Target, the N-terminal domain-containing protein of dipicolinate synthase subunit A from Eubacteriales, numbered straight along the chain: MNNISVAVVGGDLRFVRLCKILCDKGFDTWVFGITHPDIPKGAHIATSLEDLKVCQYVVGPIPFTRDGKNLFTPLGNTSISIEMFIENVSHAYLCLSVIKEDMKKLFEKYNLHYIDLMEMDEVAILNAMDTKMHMALHHIP

Starting nanobody, also numbered straight along the chain: QVQLQESGGGLVQAGGSLRLSCAASGSTFSDYFVTWYRQAPGKQREWVATMNSKGGILYASSVEGRFTLSRDNAKNTVYLQMNSLKPEDTAVYYCNLVGFIASYWGQGTQVTVSS

The two are predicted to dock like this:
């Protein structure tokens, strides 16, 4: 088993484009909280957060939330609460951006591991420059 | 470059125990989540357990209370202790290291639980 499975959860048109980039780079791509005709046919459309348990990486929306209770899902049909998100993705390596301080405290309380690309220093970015995942993540910010 | 060596699979009667091992070379576990997945024939891959890089441990509800994830830093090895095994635990078990830059898979080890 050698494929990498990545979930894209919520977000706007930039995240539709991210799904295409991930599929083109050969990732097993799962999508939740986005409804859009440009989602690649090769991507899996998840029907619940539980479907994402197969994914080693989860990319959350930018901004992560606008109301402090739900993920930012402007292209989604239903709300995704932050608590439900945390309960279903704590197994995965999270890639998030634009995380406000009170949200960081919540993540620390639940011992949730995540990377905030907006807070990475130049050395960490350069060390990651040549990976498939690094290239995909930089298309978000 | 990280290489993983899995061991400990086998045939066991229901109610029995096995301990799976995942030994890493080329890096330590400190930069990686260590995750066990399993896959039975004809089924989707199922997440089993994760140890994050800070030592926090999470289990799937189907195995919680029966499986225990631990590590031995001196041997650079992670263990999955599987107790009270059931026929539905029959699968190939895969060790997976998940990091920011890359992830690595073991070859898998077969666990077969007879009734």
């Amino acid at each position: 088993m050698n494929n990498i499975s990545v979930a894209v959860v919520g977000g706007d048109l930039r995240f539709v484009r991210l799904c295409k980039i991930l599929c083109d780079k050969g990732f097993d791509t799962w999508v939740f909280g986005i409804t859009h005709p440009d989602i690649p046919k090769g991507a899996h459309i998840a029907t619940s957060l539980e479907d994402l348990k197969v994914c080693q990486y989860v990319v959350g929306p930018i901004p992560f939330t606008r109301d402090g209770k739900n993920l930012f899902t402007p292209l989604g049909n239903t709300s995704i609460s932050i608590e439900m998100f945390i309960e279903n993705v704590s197994h995965a390596y999270l890639c998030l951006s634009v995380i406000k301080e009170d949200m960081k405290k919540l993540f620390e309380k639940y011992n949730l591991h995540y990377i905030d690309l907006m807070e990475m220093d130049e050395v960490a970015i350069l060390n990651a420059m040549d990976t498939k995942m690094h290239m995909a993540l930089h298309h978000i910010p | 470059q990280v290489q993983l060596q899995e061991s400990g699979g086998g045939l066991v009667q229901a109610g029995g125990s096995l301990r799976l091992s995942c030994a890493a070379s080329g890096s330590t576990f400190s930069d990686y989540f260590v995750t066990w997945y399993r896959q039975a024939p004809g089924k989707q891959r199922e997440w089993v357990a994760t140890m994050n890089s800070k030592g926090g441990i999470l289990y799937a509800s189907s195995v919680e209370g029966r499986f225990t994830l631990s590590r031995d830093n001196a041997k650079n090895t992670v263990y999955l202790q599987m107790n009270s095994l059931k026929p539905e635990d029959t699968a190939v078990y895969y060790c997976n290291l998940v990091g920011f830059i890359a992830s690595y898979w073991g070859q898998g080890t077969q666990v077969t639980v007879s009734s």

Every structure and every verdict here is computed from how good the interface is predicted to look; no experiment stands behind any of them.

## Step 1: Val98→Leu

The first mutation, Val98→Leu, lengthens a greasy side chain in the binder's CDR3 loop. The variant is predicted to bind more weakly than the incumbent, which at this point is the starting design, so Val98 stays. Neither version is placed on the target reliably enough to read contacts, and the structures therefore cannot say why. Leucine keeps the hydrophobic character but adds bulk.

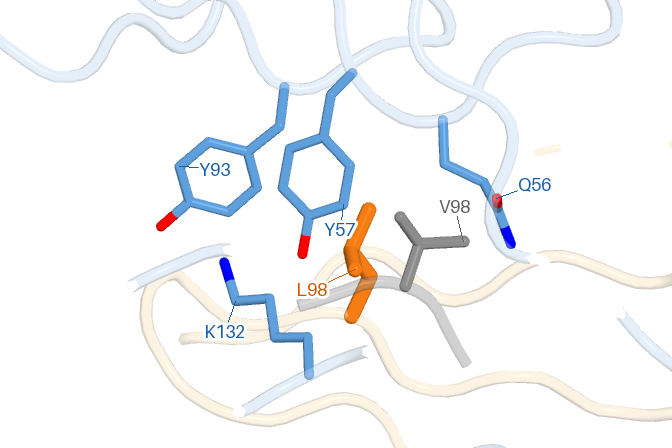
Close-up of Val98→Leu, with the old side chain in gray, the new one in orange and target residues Gln56, Tyr57, Tyr93 and Lys132 in blue. Here and below, any dashes link polar atoms that lie close in one sampled model; the discussion ignores those that don't recur across predictions.

## Step 2: Ala102→Val

Further along CDR3, Ala102→Val swaps a very small side chain for a branched, bulkier one. The model ranks the variant lower, and the incumbent keeps Ala102. With no dependable placement before or after, there is no contact to blame. Extra size is the main chemical difference, but its role here is open.

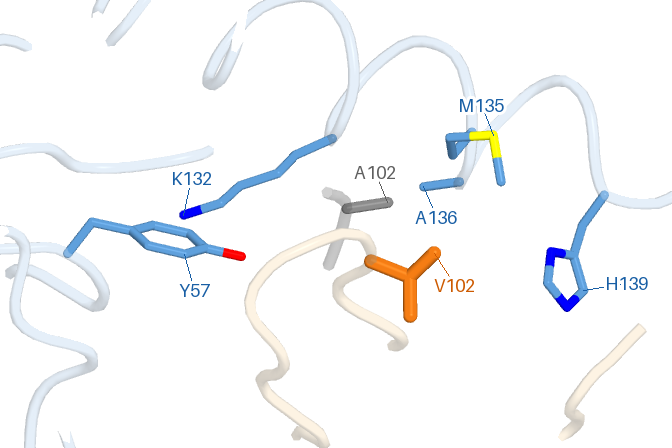
Close-up of Ala102→Val, with target residues Tyr57, Lys132, Met135, Ala136 and His139.

## Step 3: Thr50→Leu

Thr50→Leu, in CDR2, removes a hydroxyl group and puts a larger, purely hydrophobic side chain in its place. It is expected to be a weaker binder than the incumbent, so the threonine remains. The position of the binder is still too uncertain to connect this result to any particular target residue.

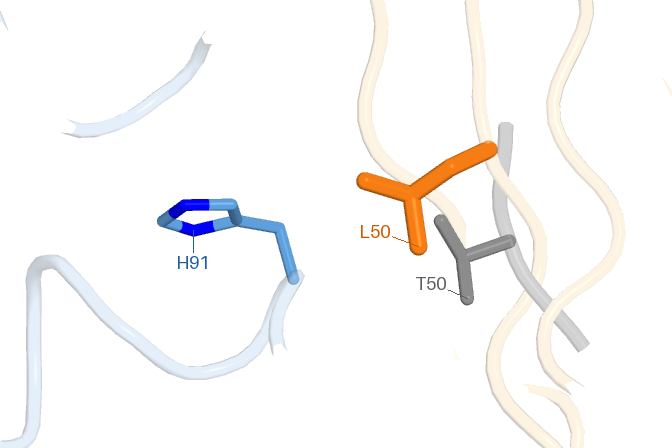
Close-up of Thr50→Leu, with target residue His91.

## Step 4: Val98→Gln

Position 98 comes up again, this time as Val98→Gln, which trades a compact hydrophobic side chain for a longer polar one. This variant is also less likely to bind than the incumbent, by the model, and is not carried forward. Leucine and glutamine differ in polarity, yet both are larger than valine and both rank lower. Size is a possible common cause, though no reliable contacts are available to test it.

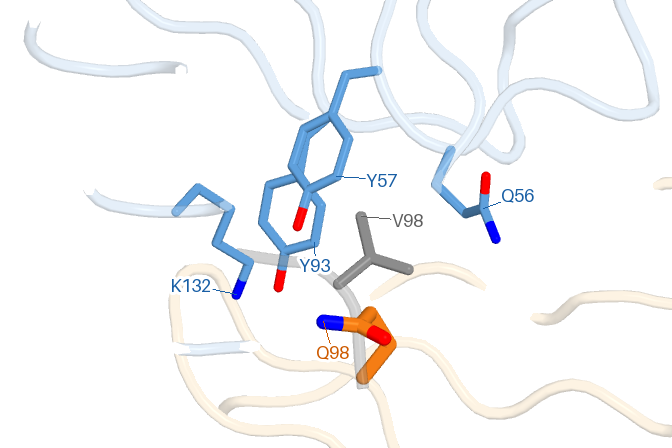
Close-up of Val98→Gln, with target residues Gln56, Tyr57, Tyr93 and Lys132.

## Step 5: Ser53→Gly

In CDR2, Ser53→Gly strips away a small polar side chain and leaves a more flexible backbone. The prediction hardly moves: the variant ranks level with the incumbent, and Ser53 is retained. The modelled placement gives no trustworthy view of this residue in either version, so all that can be said is that losing the hydroxyl carries no visible penalty in this background.

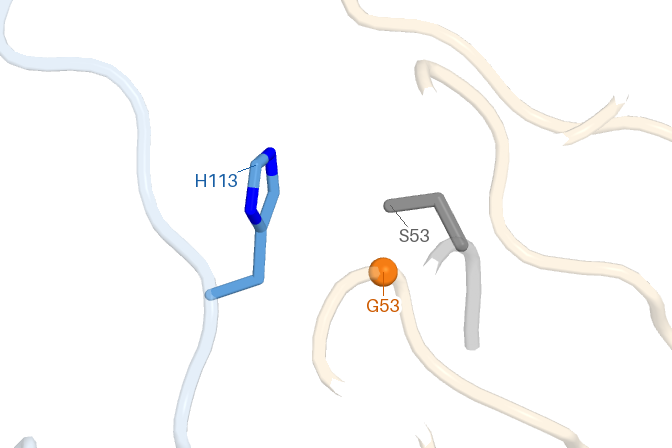
Close-up of Ser53→Gly, with target residue His113.

## Step 6: Phe33→Asn

Phe33→Asn, in CDR1, replaces a large aromatic ring with a smaller, neutral amide. The variant is predicted to bind more tightly and becomes the new incumbent. Phe33 had no dependable contacts to compare, but Asn33 is now placed with confidence, its side chain hydrogen-bonding to the target backbone at His91 and Ala92. A polar amide can satisfy backbone groups that a phenylalanine ring cannot, which probably accounts for the gain.

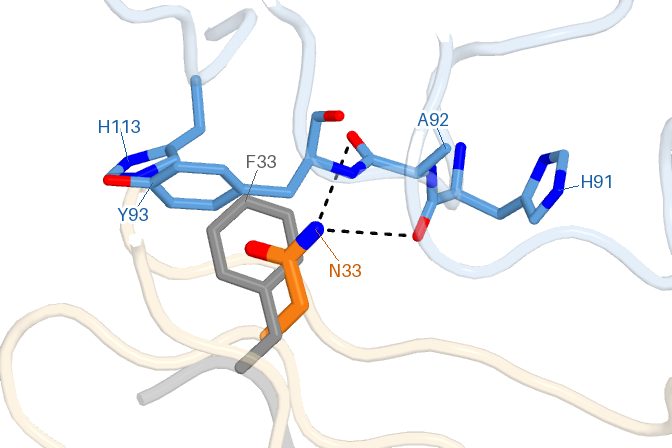
Close-up of Phe33→Asn, with target residues His91, Ala92, Tyr93 and His113.

## Step 7: Val98→Phe

On the new incumbent, Val98→Phe puts an aromatic ring into CDR3. The variant is far inferior by the score, and Val98 stays. In the incumbent, Val98 nestles against the target's Gln56, Tyr57 and Tyr93; with phenylalanine, the placement is no longer reliable. The space is probably too tight for a large ring, a reading that also fits the lower ranks of the leucine and glutamine variants.

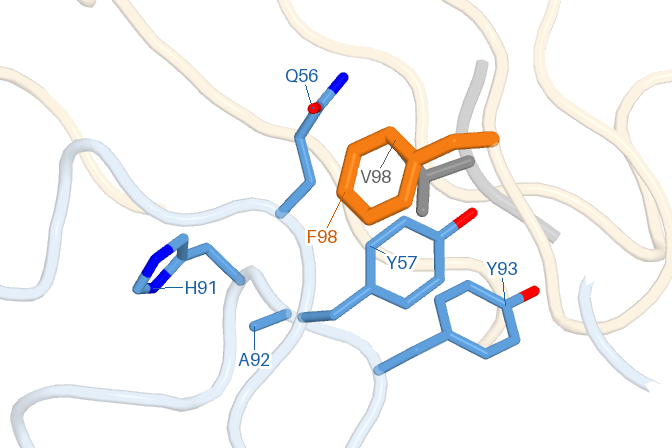
Close-up of Val98→Phe, with target residues Gln56, Tyr57, His91, Ala92 and Tyr93.

## Step 8: Asp31→Asn

Asp31→Asn, in CDR1, removes a negative charge while keeping nearly the same shape. By the model, the variant is about as likely to bind as the incumbent, which is left unchanged. Asp31 only grazes the target's Tyr93, and Asn31 makes no lasting contact at all. With so little at stake, the charge seems not to matter much here.

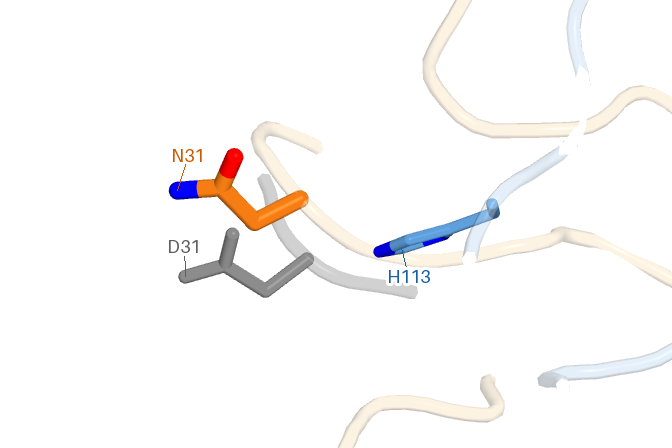
Close-up of Asp31→Asn, with target residue His113.

## Step 9: Asp31→Glu

The same residue is now changed by Asp31→Glu, which keeps the charge and extends the side chain. Again the predicted ranking is essentially even, and Asp31 remains. The glutamate finds no stable partner on the target, while the aspartate had just its marginal touch on Tyr93. The extra reach appears to gain nothing.

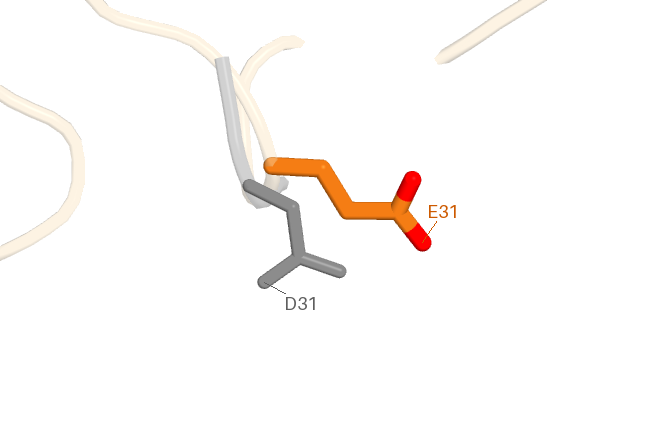
Close-up of Asp31→Glu, where no target residue is close enough to be drawn.

## Step 10: Lys54→Phe

Lys54→Phe, in CDR2, exchanges a long, positively charged side chain for an aromatic one. It is expected to be a weaker binder, so the incumbent holds on to Lys54. That lysine lies along the target's Asn111, Leu112 and His113, contacts that can no longer be read with confidence in the variant. Lysine combines a greasy stem with a charged end, and phenylalanine lacks the charged end; this may be why it suits the mixed surface less well.

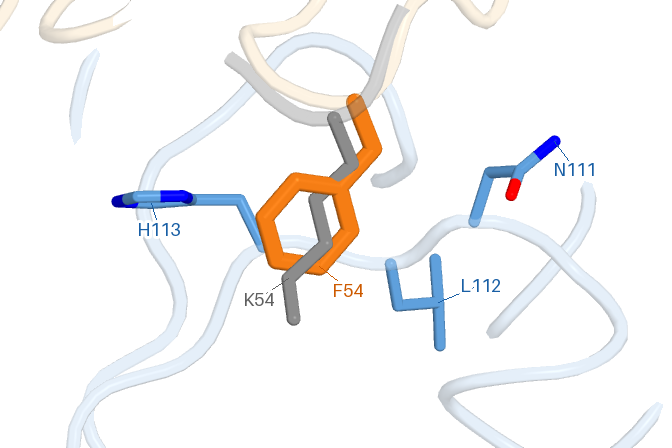
Close-up of Lys54→Phe, with target residues Asn111, Leu112 and His113.

## Step 11: Gly99→Asp

Gly99→Asp adds a negatively charged side chain to a CDR3 residue that has none. The variant ranks lower than the incumbent and is dropped. Gly99 uses its own backbone to hydrogen-bond to the target's Tyr57, and with aspartate the modelled placement becomes unreliable. The added bulk or charge may disturb this close approach, but the single variant cannot separate the two.

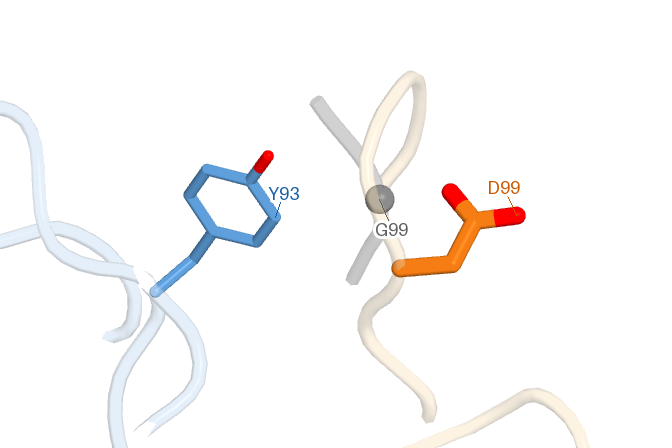
Close-up of Gly99→Asp, with target residue Tyr93.

## Step 12: Asn33→Asp

Asn33→Asp revisits the CDR1 asparagine, turning its neutral amide into a similarly sized, negatively charged acid. The variant is predicted to bind much more weakly, and Asn33 stays. The incumbent's side-chain hydrogen bonds to the backbone of His91 and Ala92 have no confident counterpart in the variant. Since size barely changes, the new charge is the likely culprit.

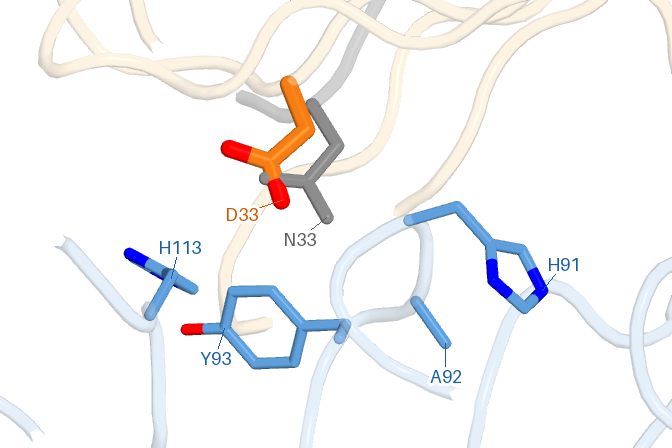
Close-up of Asn33→Asp, with the variant laid onto the earlier design's pose and target residues His91, Ala92, Tyr93 and His113.

## Step 13: Ile101→Val

Ile101→Val trims a hydrophobic CDR3 side chain slightly. The two versions come out about equal by the score, so Ile101 is kept. Ile101 rests on the target's Met129. Val101 touches Ala128 as well as Met129, and its backbone hydrogen-bonds to the backbone of Asp130. Elsewhere, the binder's Gln39 reaches the target's Met1 and Trp105 reaches Asn2. These added contacts do not translate into a better predicted rank, and the structures do not show why.

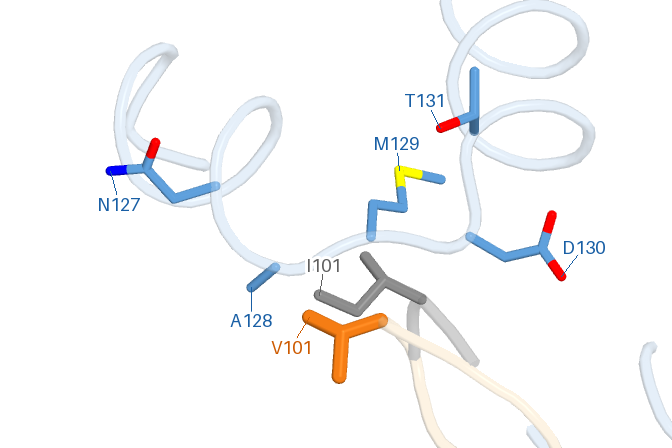
Close-up of Ile101→Val, with target residues Asn127, Ala128, Met129, Asp130 and Thr131.

## Step 14: Phe100→Trp

Phe100→Trp keeps an aromatic side chain in CDR3 but makes it larger. The variant is less likely to bind, by the model, and the incumbent retains Phe100. There, the phenylalanine sits against the target's Tyr93, Ile115 and Met120; the tryptophan version has no dependable placement. Because aromaticity is preserved, the added size is the more plausible problem.

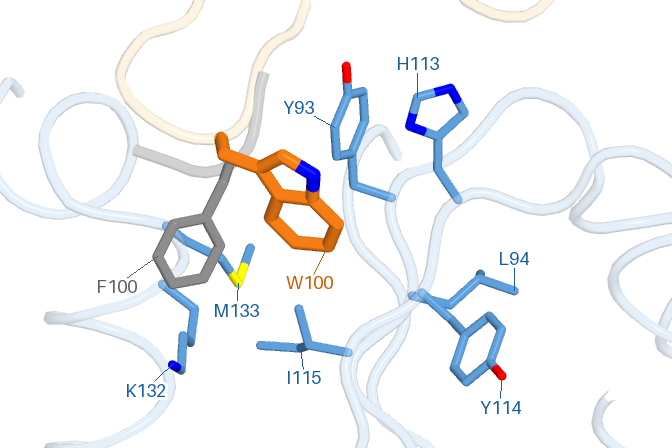
Close-up of Phe100→Trp, with target residues Tyr93, Leu94, His113, Tyr114, Ile115, Lys132 and Met133.

## Step 15: Thr50→Tyr

Thr50→Tyr retains a hydroxyl group at this CDR2 position but mounts it on a large aromatic ring. The result is a much lower predicted rank, and Thr50 stays in the incumbent. Thr50 packs against the target's His91, a contact that cannot be traced reliably in the variant. Leucine also ranks lower here, so excess size is an explanation that covers both.

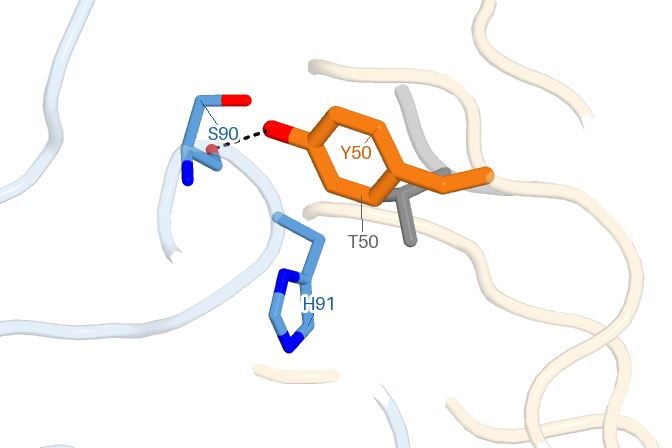
Close-up of Thr50→Tyr, with target residues Ser90 and His91.

## Step 16: Ile101→Pro

Ile101→Pro places a rigid ring in CDR3. The variant is expected to be a stronger binder and replaces the incumbent. Contact at residue 101 shifts from the target's Met129 to Thr131. Asn33 now packs against and hydrogen-bonds to His113 but gives up its bond to the His91 backbone; Ser103 gains contact with Tyr57, and Lys54 loses its contact with His113. This mixed exchange does not settle the cause, though proline's restricted backbone may help to hold the loop.

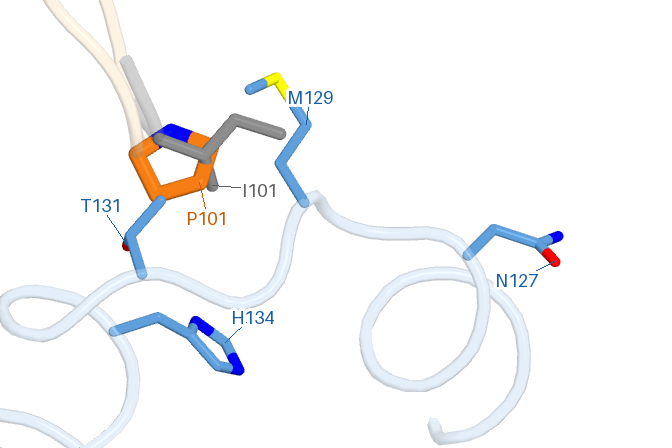
Close-up of Ile101→Pro, with target residues Asn127, Met129, Thr131 and His134.

## Step 17: Leu58→Arg

Leu58→Arg, at the end of CDR2, replaces a hydrophobic side chain with a long, positively charged one. The variant is far superior by the score and becomes the incumbent. Leu58 merely packs against the target's Ser90. Arg58 covers Ser90 and His91, and its side chain hydrogen-bonds to Ser90 and to the backbone of Tyr110.

Nearby, side chains of Tyr37 and Thr50 gain hydrogen bonds to the backbone of Val54 and His91, and Asn52 packs on His113. In return, Asn33 loses its packing on His113, Arg45 its bond to the Val54 backbone, and Ser53 its bond to His113. Arginine's reach and polarity probably explain much of the predicted gain.

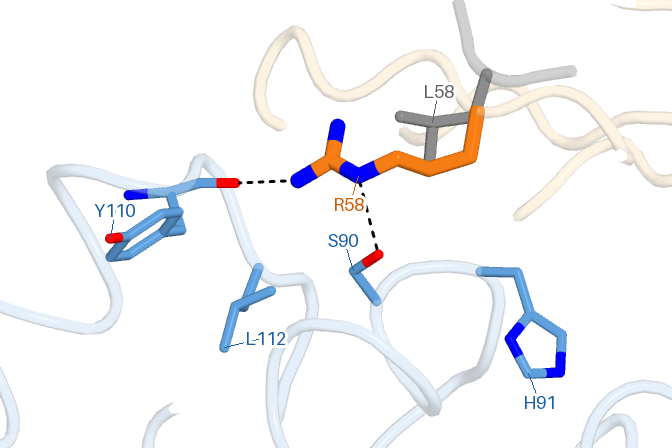
Close-up of Leu58→Arg, with target residues Ser90, His91, Tyr110 and Leu112.

## The design at the end

The overall best carries Phe33→Asn, Ile101→Pro and Leu58→Arg. It ranks far higher than the starting design, and its modelled interface is confident.

Final nanobody: QVQLQESGGGLVQAGGSLRLSCAASGSTFSDYNVTWYRQAPGKQREWVATMNSKGGIRYASSVEGRFTLSRDNAKNTVYLQMNSLKPEDTAVYYCNLVGFPASYWGQGTQVTVSS

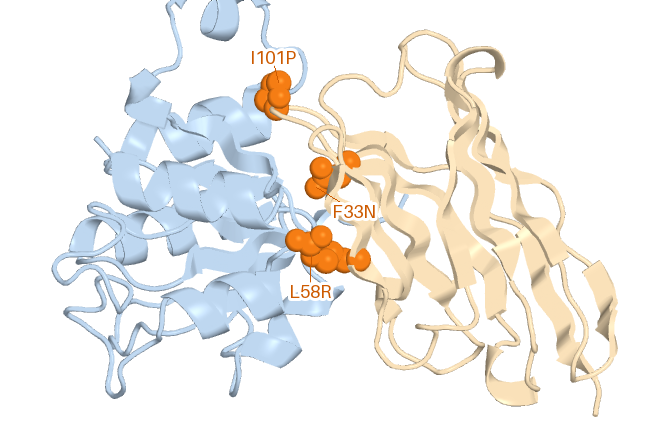
The whole final complex, with the target in pale blue, the binder in pale orange and the side chains that differ from the start as orange spheres.

## What this target wants from a binder

The predictions favor polar side chains that reach the target's exposed backbone. At binder position 33, a neutral amide is preferred: Asn33 bonds to the Ala92 backbone and to His113, while phenylalanine ranks lower and aspartate much lower. At 58, a long, positively charged arginine spans Ser90, His91 and the Tyr110 backbone, and is strongly preferred to leucine.

CDR3 calls for a close fit. Val98 packs on Gln56 and Tyr57, and all three larger replacements rank lower. Gly99 is best left without a side chain, as far as one aspartate variant can show. Phe100 fills a mostly hydrophobic site formed by Tyr93, Ile115, Met120, Met133, His134 and Leu137, where tryptophan looks too big. Proline is favored at 101, for reasons that remain uncertain, while isoleucine and valine rank alike. Ala102 is also better left small, although no contact explains it.

In CDR2, the modest, polar Thr50 suits His91 better than leucine or tyrosine, and Lys54 suits Leu112 and His113 better than phenylalanine. Changes at Asp31 make little difference, and neither does glycine at 53, though that was tried only before the placement became reliable. Tyr37, Arg45, Trp47, Asn52, Asn96, Ser103 and Trp105 also touch the target in the final model; none has been varied, so their importance is untested. What to avoid, then, is bulk in the tight CDR3 and Thr50 sites, and a negative charge at position 33.